# Antibody Fv substitutions against a Cyclobacterium DUF3575 domain-containing protein

Target sequence: MAQGEFSKINTYASIGAVPGLEALMNVEILINDGGYLTWYGRAGLGYSGIILAEGGPGVLAAMTLLTGKKNHHLELNGGAFVGYDNYHDDTFVLPSLDLGYRFQKPSGGILFKVKAGILGLGLGLGYSF

Starting Fv, with heavy (HC) and light (LC) chains each numbered sequentially: VH: EVKLEESGGGLVQPGGSMKLSCVASGFNFDDYDMNWVRQSPEKGLEWVAEIDFLDDGDVTYYAESVKGRFTISSDKSKRSVYLQMNNLRAEDTGIYFCSLESFSTQYWGQGTLVTVSS VL: QAVVTQESALTTSPGETVTLTCRSSTGAAAIFHVFNWVQEKPDHLFTGLIGGLLLRAPGVPARFSGSLIGDKAALTITGAQTDDEAIYFCALRSKRTLVFGGGTKLTVL

Co-folded model of the target and the binder:
Amino acid sequence: MAQGEFSKINTYASIGAVPGLEALMNVEILINDGGYLTWYGRAGLGYSGIILAEGGPGVLAAMTLLTGKKNHHLELNGGAFVGYDNYHDDTFVLPSLDLGYRFQKPSGGILFKVKAGILGLGLGLGYSF
Amino acid sequence: EVKLEESGGGLVQPGGSMKLSCVASGFNFDDYDMNWVRQSPEKGLEWVAEIDFLDDGDVTYYAESVKGRFTISSDKSKRSVYLQMNNLRAEDTGIYFCSLESFSTQYWGQGTLVTVSS
Amino acid sequence: QAVVTQESALTTSPGETVTLTCRSSTGAAAIFHVFNWVQEKPDHLFTGLIGGLLLRAPGVPARFSGSLIGDKAALTITGAQTDDEAIYFCALRSKRTLVFGGGTKLTVL
């Protein structure tokens, strides 16, 4: 990888709670890093829901926006989770909108994040390629 | 207080080489990146090169007009950044500034004059 | 490569509000790029005013503000002073490049 280029693929597990739930495996693919801000397309697979309302397995599609060009980033995440609730026997959709902090080296390596969003607080841990 | 002092400018013939220095104090290298910017009457203000200080090795960027001819480097123990300029051309003539940059803040030195003329 | 365009000159009076603009040939200024603003006074005295499109550098008077107007970055001086007479450059900042405009000469009469 040429020096100063952002990682093209990130993988991480994420968990979150209160008032929602999240347990996802995520892949992010670089869309654009030519400006100041970095954009990733994000896909997730796992479990999400709202405590005492709905929840189930499903998929997440989202966009991740990162600030900065060094190790520490402000992160904005937006998208939707589509799941199936076995208790209600129905498909549901949850919006996902989060603001957080991410540690991610431009050259790759360990990735971790903390976030706060409309579904609650969350953590992520993974690897940046 | 951030202080930047450039040196090393002067007169040089086309095809020659020159090395500029910038001594910087009053800041934490982790919080800032260093740029060389030049000013000429013909082209105005023109970014030349940047060195970003990263944990696993510094990263450098160059304007297309100087790529392959100029090299930016640093010596953190001397709090110095350098610009090695090779194969100089008349269009490289100008006042060269080092500039220390964070997201919200830019500090500038006083500049050093480089004249490329026969 | 991007070209950054500014007004070549503007004239204002003390106490007036003046807005300098800055446009990139690549367009979408705020989402992927940021603009910085720098003031030049004689003799080649450069002072950073605004970084990250919006953020005043420490020590910069509150009369200076940065904003986005349509697809242009803007520097507004609210209540111009005679010592604001200077050349103002905007710079398009990406991760890997910095591109300066031609500068706006502000005259305060």
């Amino acid at each position: 990888m040429a020096q100063g280029e952002f990682s093209k693929i990130n993988t991480y597990a994420s968990i979150g709670a209160v008032p929602g739930l999240e347990a996802l495996m995520n892949v992010e693919i670089l869309i654009n890093d030519g400006g100041y801000l970095t954009w990733y397309g994000r896909a997730g697979l796992g479990y999400s829901g709202i405590i005492l309302a709905e929840g189930g397995p499903g998929v997440l599609a989202a966009m991740t926006l990162l600030t900065g060009k060094k190790n520490h980033h402000l992160e904005l995440n937006g998208g939707a989770f589509v799941g199936y609730d076995n208790y209600h026997d129905d498909t549901f959709v949850l919006p996902s909108l989060d603001l957080g902090y991410r540690f991610q080296k431009p050259s790759g390596g360990i990735l971790f994040k903390v976030k706060a969003g409309i579904l609650g607080l969350g953590l992520g841990l993974g690897y940046s390629f | 207080e951030v202080k930047l002092e450039e040196s090393g400018g002067g007169l040089v013939q086309p095809g020659g080489s020159m090395k500029l220095s910038c001594v910087a104090s009053g800041f934490n290298f982790d919080d800032y990146d260093m740029n060389w910017v030049r000013q000429s009457p013909e082209k105005g203000l023109e970014w030349v090169a940047e060195i970003d200080f990263l944990d696993d090795g510094d990263v450098t960027y160059y304007a297309e007009s100087v790529k392959g001819r100029f090299t930016i480097s640093s010596d953190k123990s001397k709090r110095s950044v350098y610009l090695q300029m090779n194969n100089l051309r008349a269009e490289d003539t100008g006042i060269y500034f080092c500039s220390l940059e964070s997201f919200s803040t830019q500090y500038w030195g006083q500049g050093t004059l480089v004249t490329v003329s026969s | 490569q991007a070209v950054v365009t500014q007004e070549s000159a503007l004239t204002t009076s003390p106490g007036e509000t003046v807005t300098l603009t800055c446009r990139s040939s690549t367009g979408a200024a705020a989402i992927f790029h940021v603009f910085n603003w720098v003031q030049e006074k004689p003799d080649h005295l450069f002072t950073g005013l605004i970084g990250g499109l919006l953020l005043r550098a420490p020590g910069v008077p509150a009369r200076f503000s940065g904003s986005l107007i349509g697809d242009k970055a803007a520097l507004t001086i609210t209540g111009a002073q005679t010592d604001d007479e200077a050349i103002y450059f905007c710079a398009l900042r990406s991760k890997r490049t910095l591109v300066f405009g031609g500068g706006t000469k502000l005259t305060v009469l």

Every structure and binding effect described here is a computational prediction, not a measurement.

## 1. HC Y32M, LC S94V and LC R96S

HC Y32 grazes target K70, and LC S94 rests against target G35. LC R96 lies against target E5 and holds target D33 through a salt bridge and a backbone hydrogen bond.

The mutant is predicted to impair binding severely and is dropped. It has no reliable pose. Losing the arginine's charge pairing may matter, but the substitutions cannot be separated.

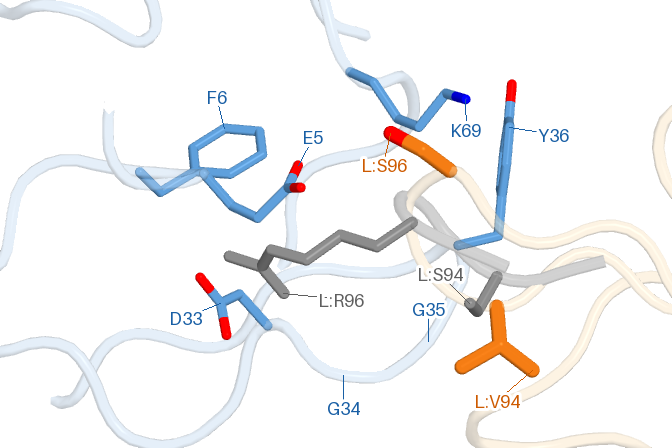
LC R96S and S94V near target E5, D33 and G35, with old side chains gray, new ones orange and target residues blue. Throughout, dashed lines are the polar contacts of just the one model drawn; the text goes by what most predictions agree on, which may be fewer bonds.

## 2. HC L54D and LC I31L

HC L54 leans on target K70, and LC I31 on target W39.

The pair is predicted to be very harmful, so the starting design remains the running best. The model finds no dependable pose. Aspartate may be a poor replacement for leucine's nonpolar surface in an already acidic CDR-H2, though I31L could contribute.

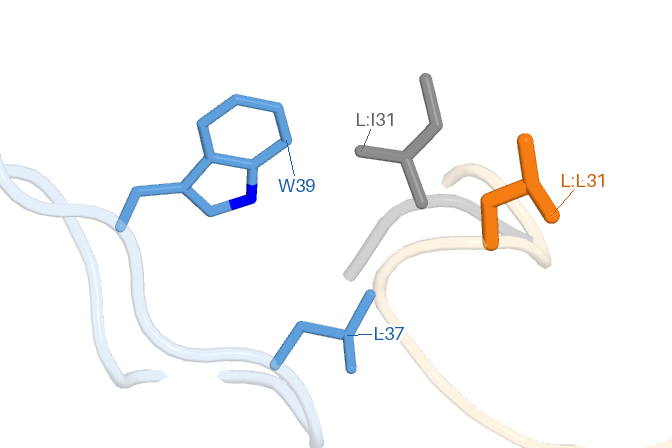
LC I31L beside target L37 and W39, with the mutant laid onto the earlier pose.

## 3. LC I31Y

LC I31, in CDR-L1, sits against target W39.

Tyrosine here is predicted to be harmless, but brings no gain and is not kept. It contacts the same tryptophan, suggesting that a ring can stand in for the branched side chain.

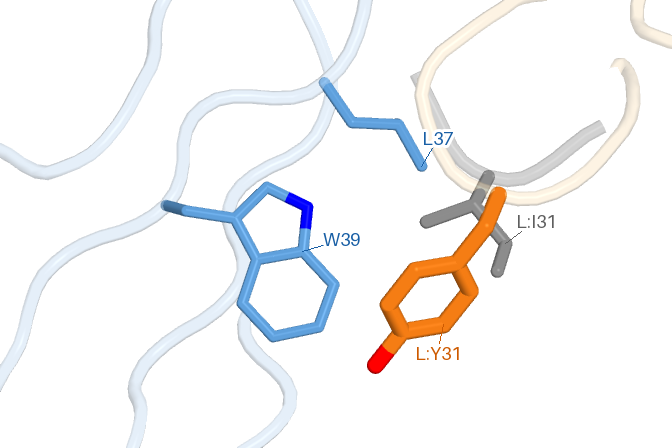
LC I31Y with target L37 and W39.

## 4. HC D33N and HC D52P

HC D33 forms salt bridges with target K69 and K70, and HC D52 with K69.

These substitutions are predicted to impair binding and are discarded. The pose is uncertain. Both remove negative charge facing the lysines, and proline may also distort CDR-H2.

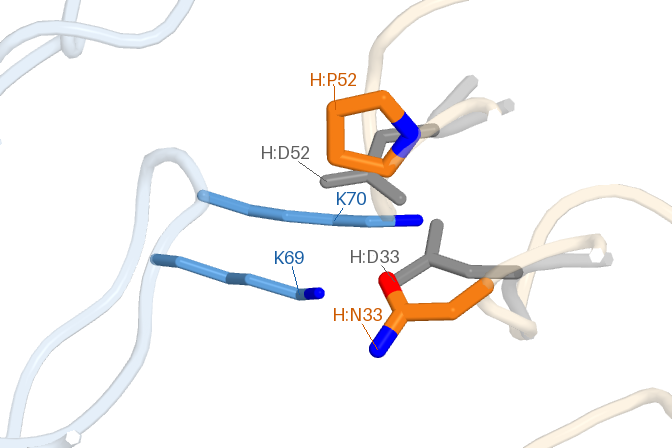
HC D33N and D52P by target K69 and K70, with the mutant overlaid on the earlier pose.

## 5. HC F29Y and LC H33N

HC F29, in CDR-H1, has no steady target contact. LC H33 touches target G35.

Together they are predicted to improve binding, and the mutant becomes the running best. HC Y29 makes a backbone-mediated hydrogen bond with target K70, while LC N33 has no stable contact. HC D52 settles against target K69, and HC D33 loses its bridge to that lysine. The new bond may help, but neither substitution is tested alone.

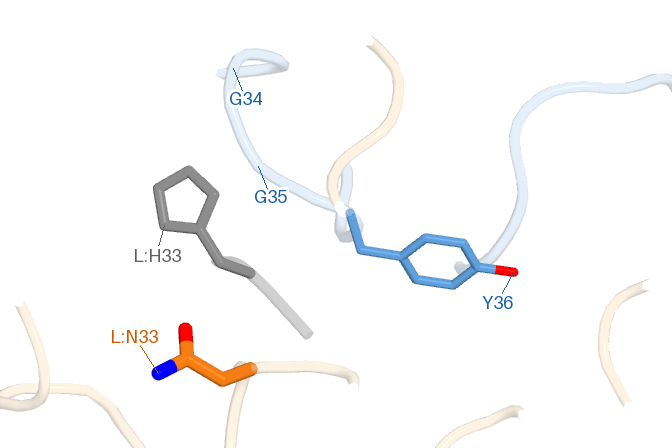
LC H33N near target G34, G35 and Y36.

## 6. HC D56W and HC V59A

In CDR-H2, HC D56 hydrogen-bonds to target S107, and HC V59 lies along target A2, Q3 and G4.

The predicted harm is large, and the running best stands. No convincing pose emerges. Tryptophan could crowd the target's S107 loop, while alanine offers less surface to its N-terminus.

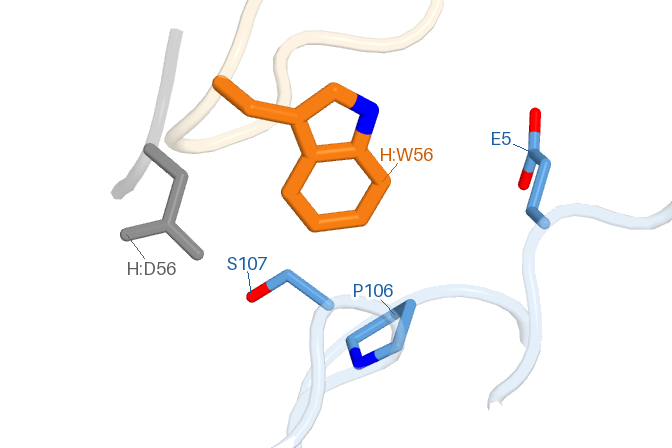
HC D56W near target E5, P106 and S107.

## 7. HC D56R

The HC D56 side chain is hydrogen-bonded to target S107.

Reversing its charge is predicted to impair binding, so aspartate stays. Arginine touches S107 and bonds to its backbone, but HC F103 leaves target Y36, and LC K95 loses hydrogen bonds to the backbone of target D33 and G35. The longer, positive side chain may unsettle how the whole Fv sits.

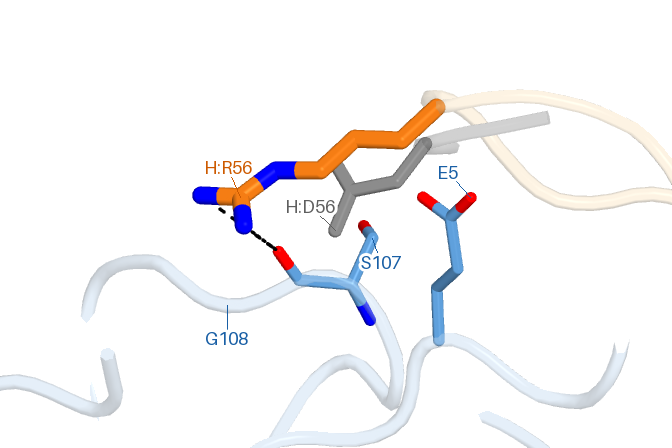
HC D56R with target E5, S107 and G108, with the old binder laid onto the new pose.

## 8. HC D30Y, HC D56S and LC K95Y

HC D30 brushes target K70, and HC D56 bonds to target S107. LC K95, in CDR-L3, contacts target F6, Y36 and K69 and hydrogen-bonds along the target's D33–T38 stretch.

This combination is predicted to be very harmful and is rejected. Its pose is unresolved. A rigid ring may not fit where lysine does, but the loss of the aspartates could also be responsible.

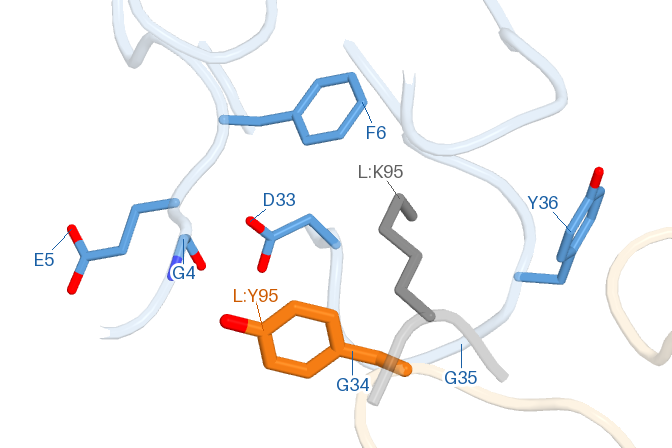
LC K95Y near target F6 and D33–Y36, with the mutant placed on the earlier pose.

## 9. LC K95S

LC K95 reaches target F6, Y36 and K69, and bonds to target T38 and the backbone preceding it.

Serine is predicted to leave binding about unchanged and is not adopted. The pose shifts: LC S95 lies against target G34 and G35 and hydrogen-bonds with G34 and K69. HC F103 gains target L37 and T67, while HC D56 loses target S107. The rearrangement apparently compensates for the lysine.

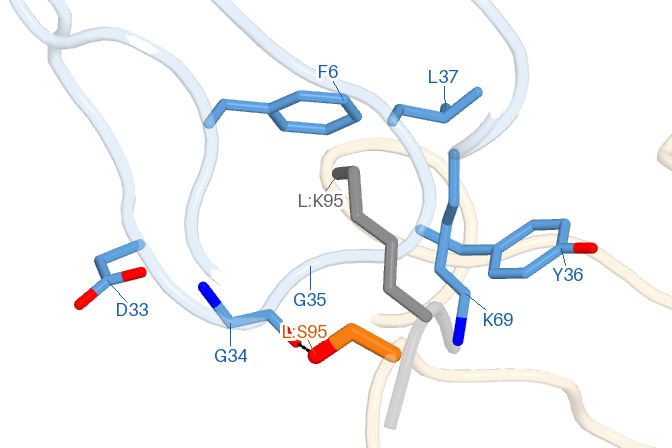
LC K95S with target F6, D33–L37 and K69.

## 10. HC G57E, LC F32I and LC T97S

Neither HC G57 nor LC T97 contacts the target steadily. LC F32 rests on target L37, W39 and L65.

The mutant is predicted to be helpful and takes over as the running best. In a shifted pose, HC E57 touches target A2 and bonds to its backbone. LC I32 meets target N32 and W39, with a backbone-mediated bond to N32, and LC S97 stays clear. HC D33 regains its bridge to target K69, though HC D56 loses target S107. The gain may come from the new contacts or the shift.

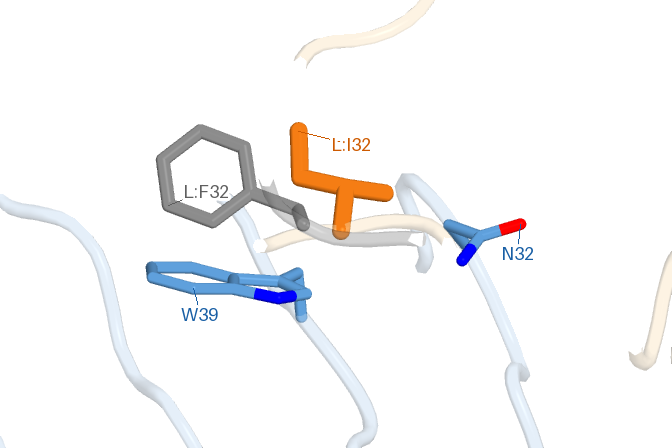
LC F32I with target N32 and W39, with the old binder overlaid on the new pose.

## 11. HC D52T and HC S102N

HC D52 forms a salt bridge with target K69. HC S102, in CDR-H3, has a backbone-mediated hydrogen bond with target Y36.

The pair is predicted to be harmless, without improving on the running best, and is set aside. HC N102 keeps the bond. HC T52 only skims the lysines, but HC D33 moves against K69, perhaps covering for the lost bridge.

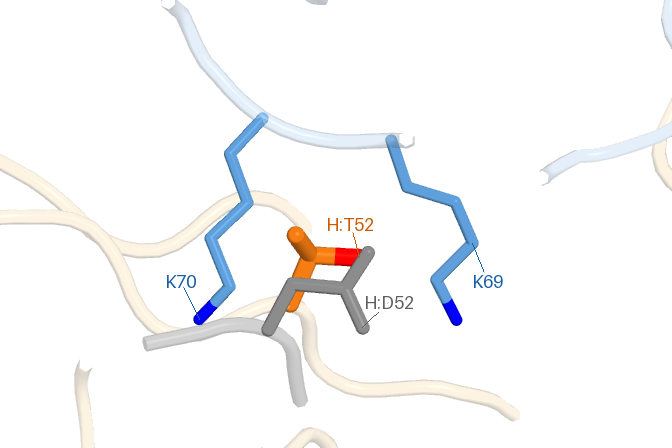
HC D52T with target K69 and K70.

## 12. HC V59Y, HC F103Y and LC I32T

HC V59 lightly touches target A2–G4, and HC F103 sits against target Y36. LC I32 contacts target N32 and W39.

Binding is predicted to be badly impaired, and the mutant is dropped. HC Y59 gains contact with target Q3, G4, P106 and S107, but HC Y103 loses Y36 and LC T32 only grazes W39. Weaker packing on those aromatic residues plausibly outweighs the added contacts.

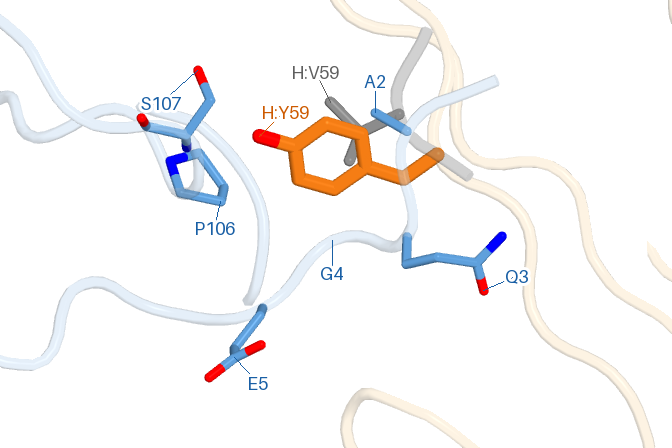
HC V59Y with target A2–E5, P106 and S107.

## 13. HC D55N and LC N33A

HC D55 has only marginal contact with target H72, as does LC N33 with target N32.

The substitutions are predicted to be harmful and are not kept. HC N55 skims target N71, and LC A33 has no steady partner. Elsewhere, HC L54 loses target N71 and HC D58 its backbone bond with target A2. The slight contacts at the substituted sites do not explain the result.

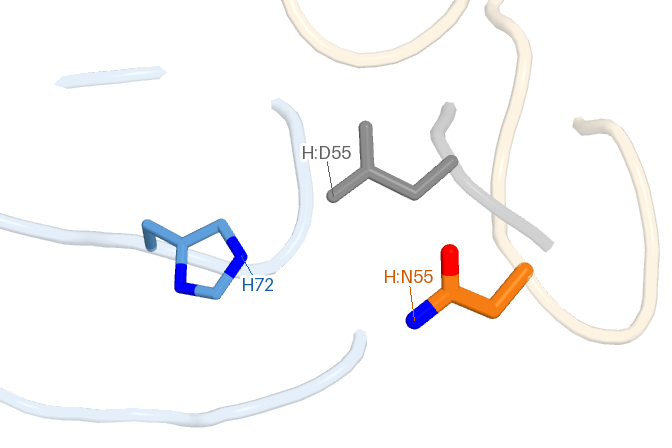
HC D55N near target H72.

## 14. HC L54E and HC E57D

HC L54 nestles against target K70, N71 and P106. HC E57 touches target A2 and bonds to its backbone.

A steep loss of binding is predicted, leaving the running best in place. No pose is trustworthy. As in mutant 2, an acid replaces the leucine, suggesting a preference for nonpolar surface, although the shorter D57 may also fall short of A2.

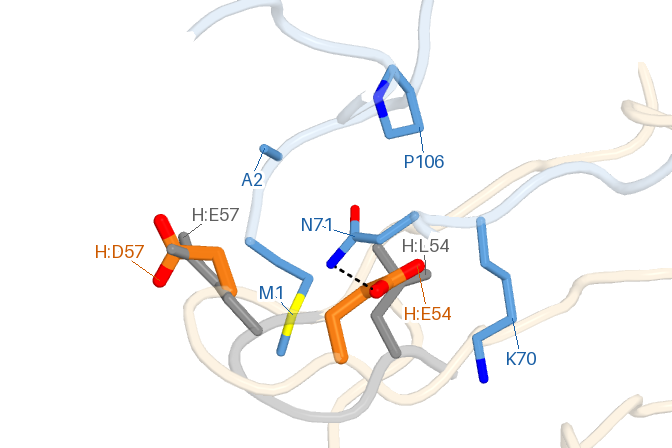
HC L54E and E57D near target M1, A2, K70, N71 and P106.

## 15. HC E57Y, HC D58W and HC F103W

HC E57 and D58 both hydrogen-bond to the backbone of target A2. HC F103 contacts target Y36.

This mutant is predicted to impair binding greatly and is discarded. HC Y57 bonds to target S107, HC W58 just reaches target M1 and A2, and HC W103 stays on Y36. Target K70 loses its bonds with HC Y29 and D33, so the combined bulk may pull CDR-H1 away from it.

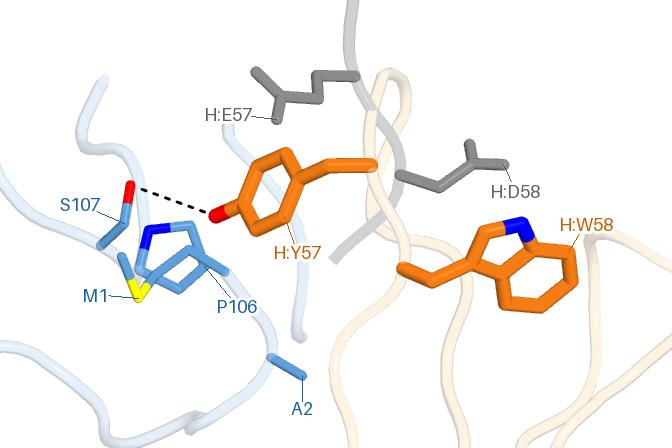
HC E57Y and D58W with target M1, A2, P106 and S107.

## 16. HC E57W

HC E57 lies against target A2 and hydrogen-bonds to its backbone.

Tryptophan is predicted to improve binding and is carried forward. The pose shifts, and HC W57 spreads across target Q3, G4, F6 and S107. HC L54 trades target N71 for F6, HC D55 forms a salt bridge with target K105, and HC D56 regains target S107. The broad ring probably links the target's N-terminal segment and S107 loop, outweighing the lost bonds to A2.

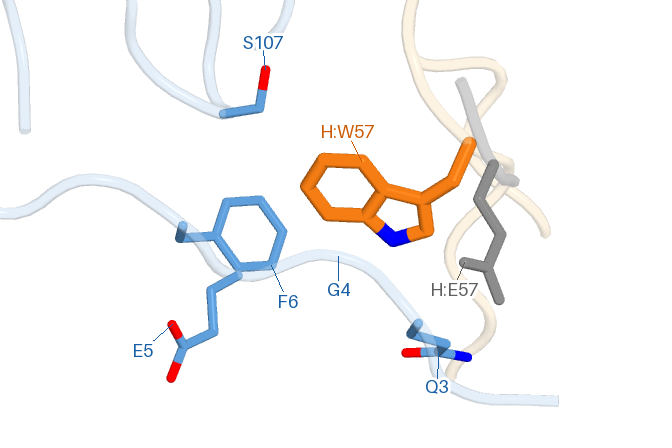
HC E57W with target Q3–F6 and S107, with the old binder placed on the new pose.

## What the predictions favor

Mutant 16 is the best design overall and is predicted to bind far better than the start. It carries HC F29Y and G57W with LC F32I, H33N and T97S.

Final sequence: VH: EVKLEESGGGLVQPGGSMKLSCVASGFNYDDYDMNWVRQSPEKGLEWVAEIDFLDDWDVTYYAESVKGRFTISSDKSKRSVYLQMNNLRAEDTGIYFCSLESFSTQYWGQGTLVTVSS VL: QAVVTQESALTTSPGETVTLTCRSSTGAAAIINVFNWVQEKPDHLFTGLIGGLLLRAPGVPARFSGSLIGDKAALTITGAQTDDEAIYFCALRSKRSLVFGGGTKLTVL

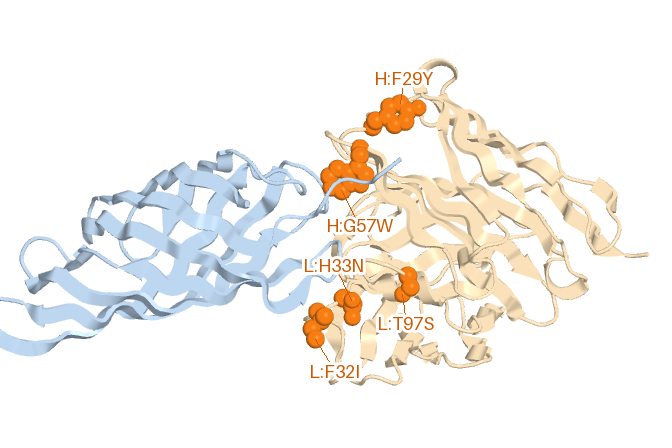
The final complex, with the target pale blue, the binder pale orange and side chains that differ from the start as orange spheres.

The predictions favor acids facing the target's lysines: HC D33, E50 and D52 at K69 and K70, and HC D55 at K105. The D52 bridge appears dispensable when the other acids remain. Target S107 suits aspartate at HC 56 better than arginine.

Target F6 and its neighbors favor nonpolar surface from HC L54, W57 and V59, and tryptophan at 57 is the only gain isolated to one substitution. Target Y36 is met by HC F103 and LC V34. Near target W39, LC 31 accepts isoleucine or tyrosine. LC K95 pairs with target D33 and the adjoining backbone, although serine is tolerated in an earlier design.

Arginine at HC 56 is best avoided. Acids at HC 54, removing the HC D33 and D52 charges together, and adding several bulky rings at once also look unfavorable, though that evidence comes only from combined substitutions.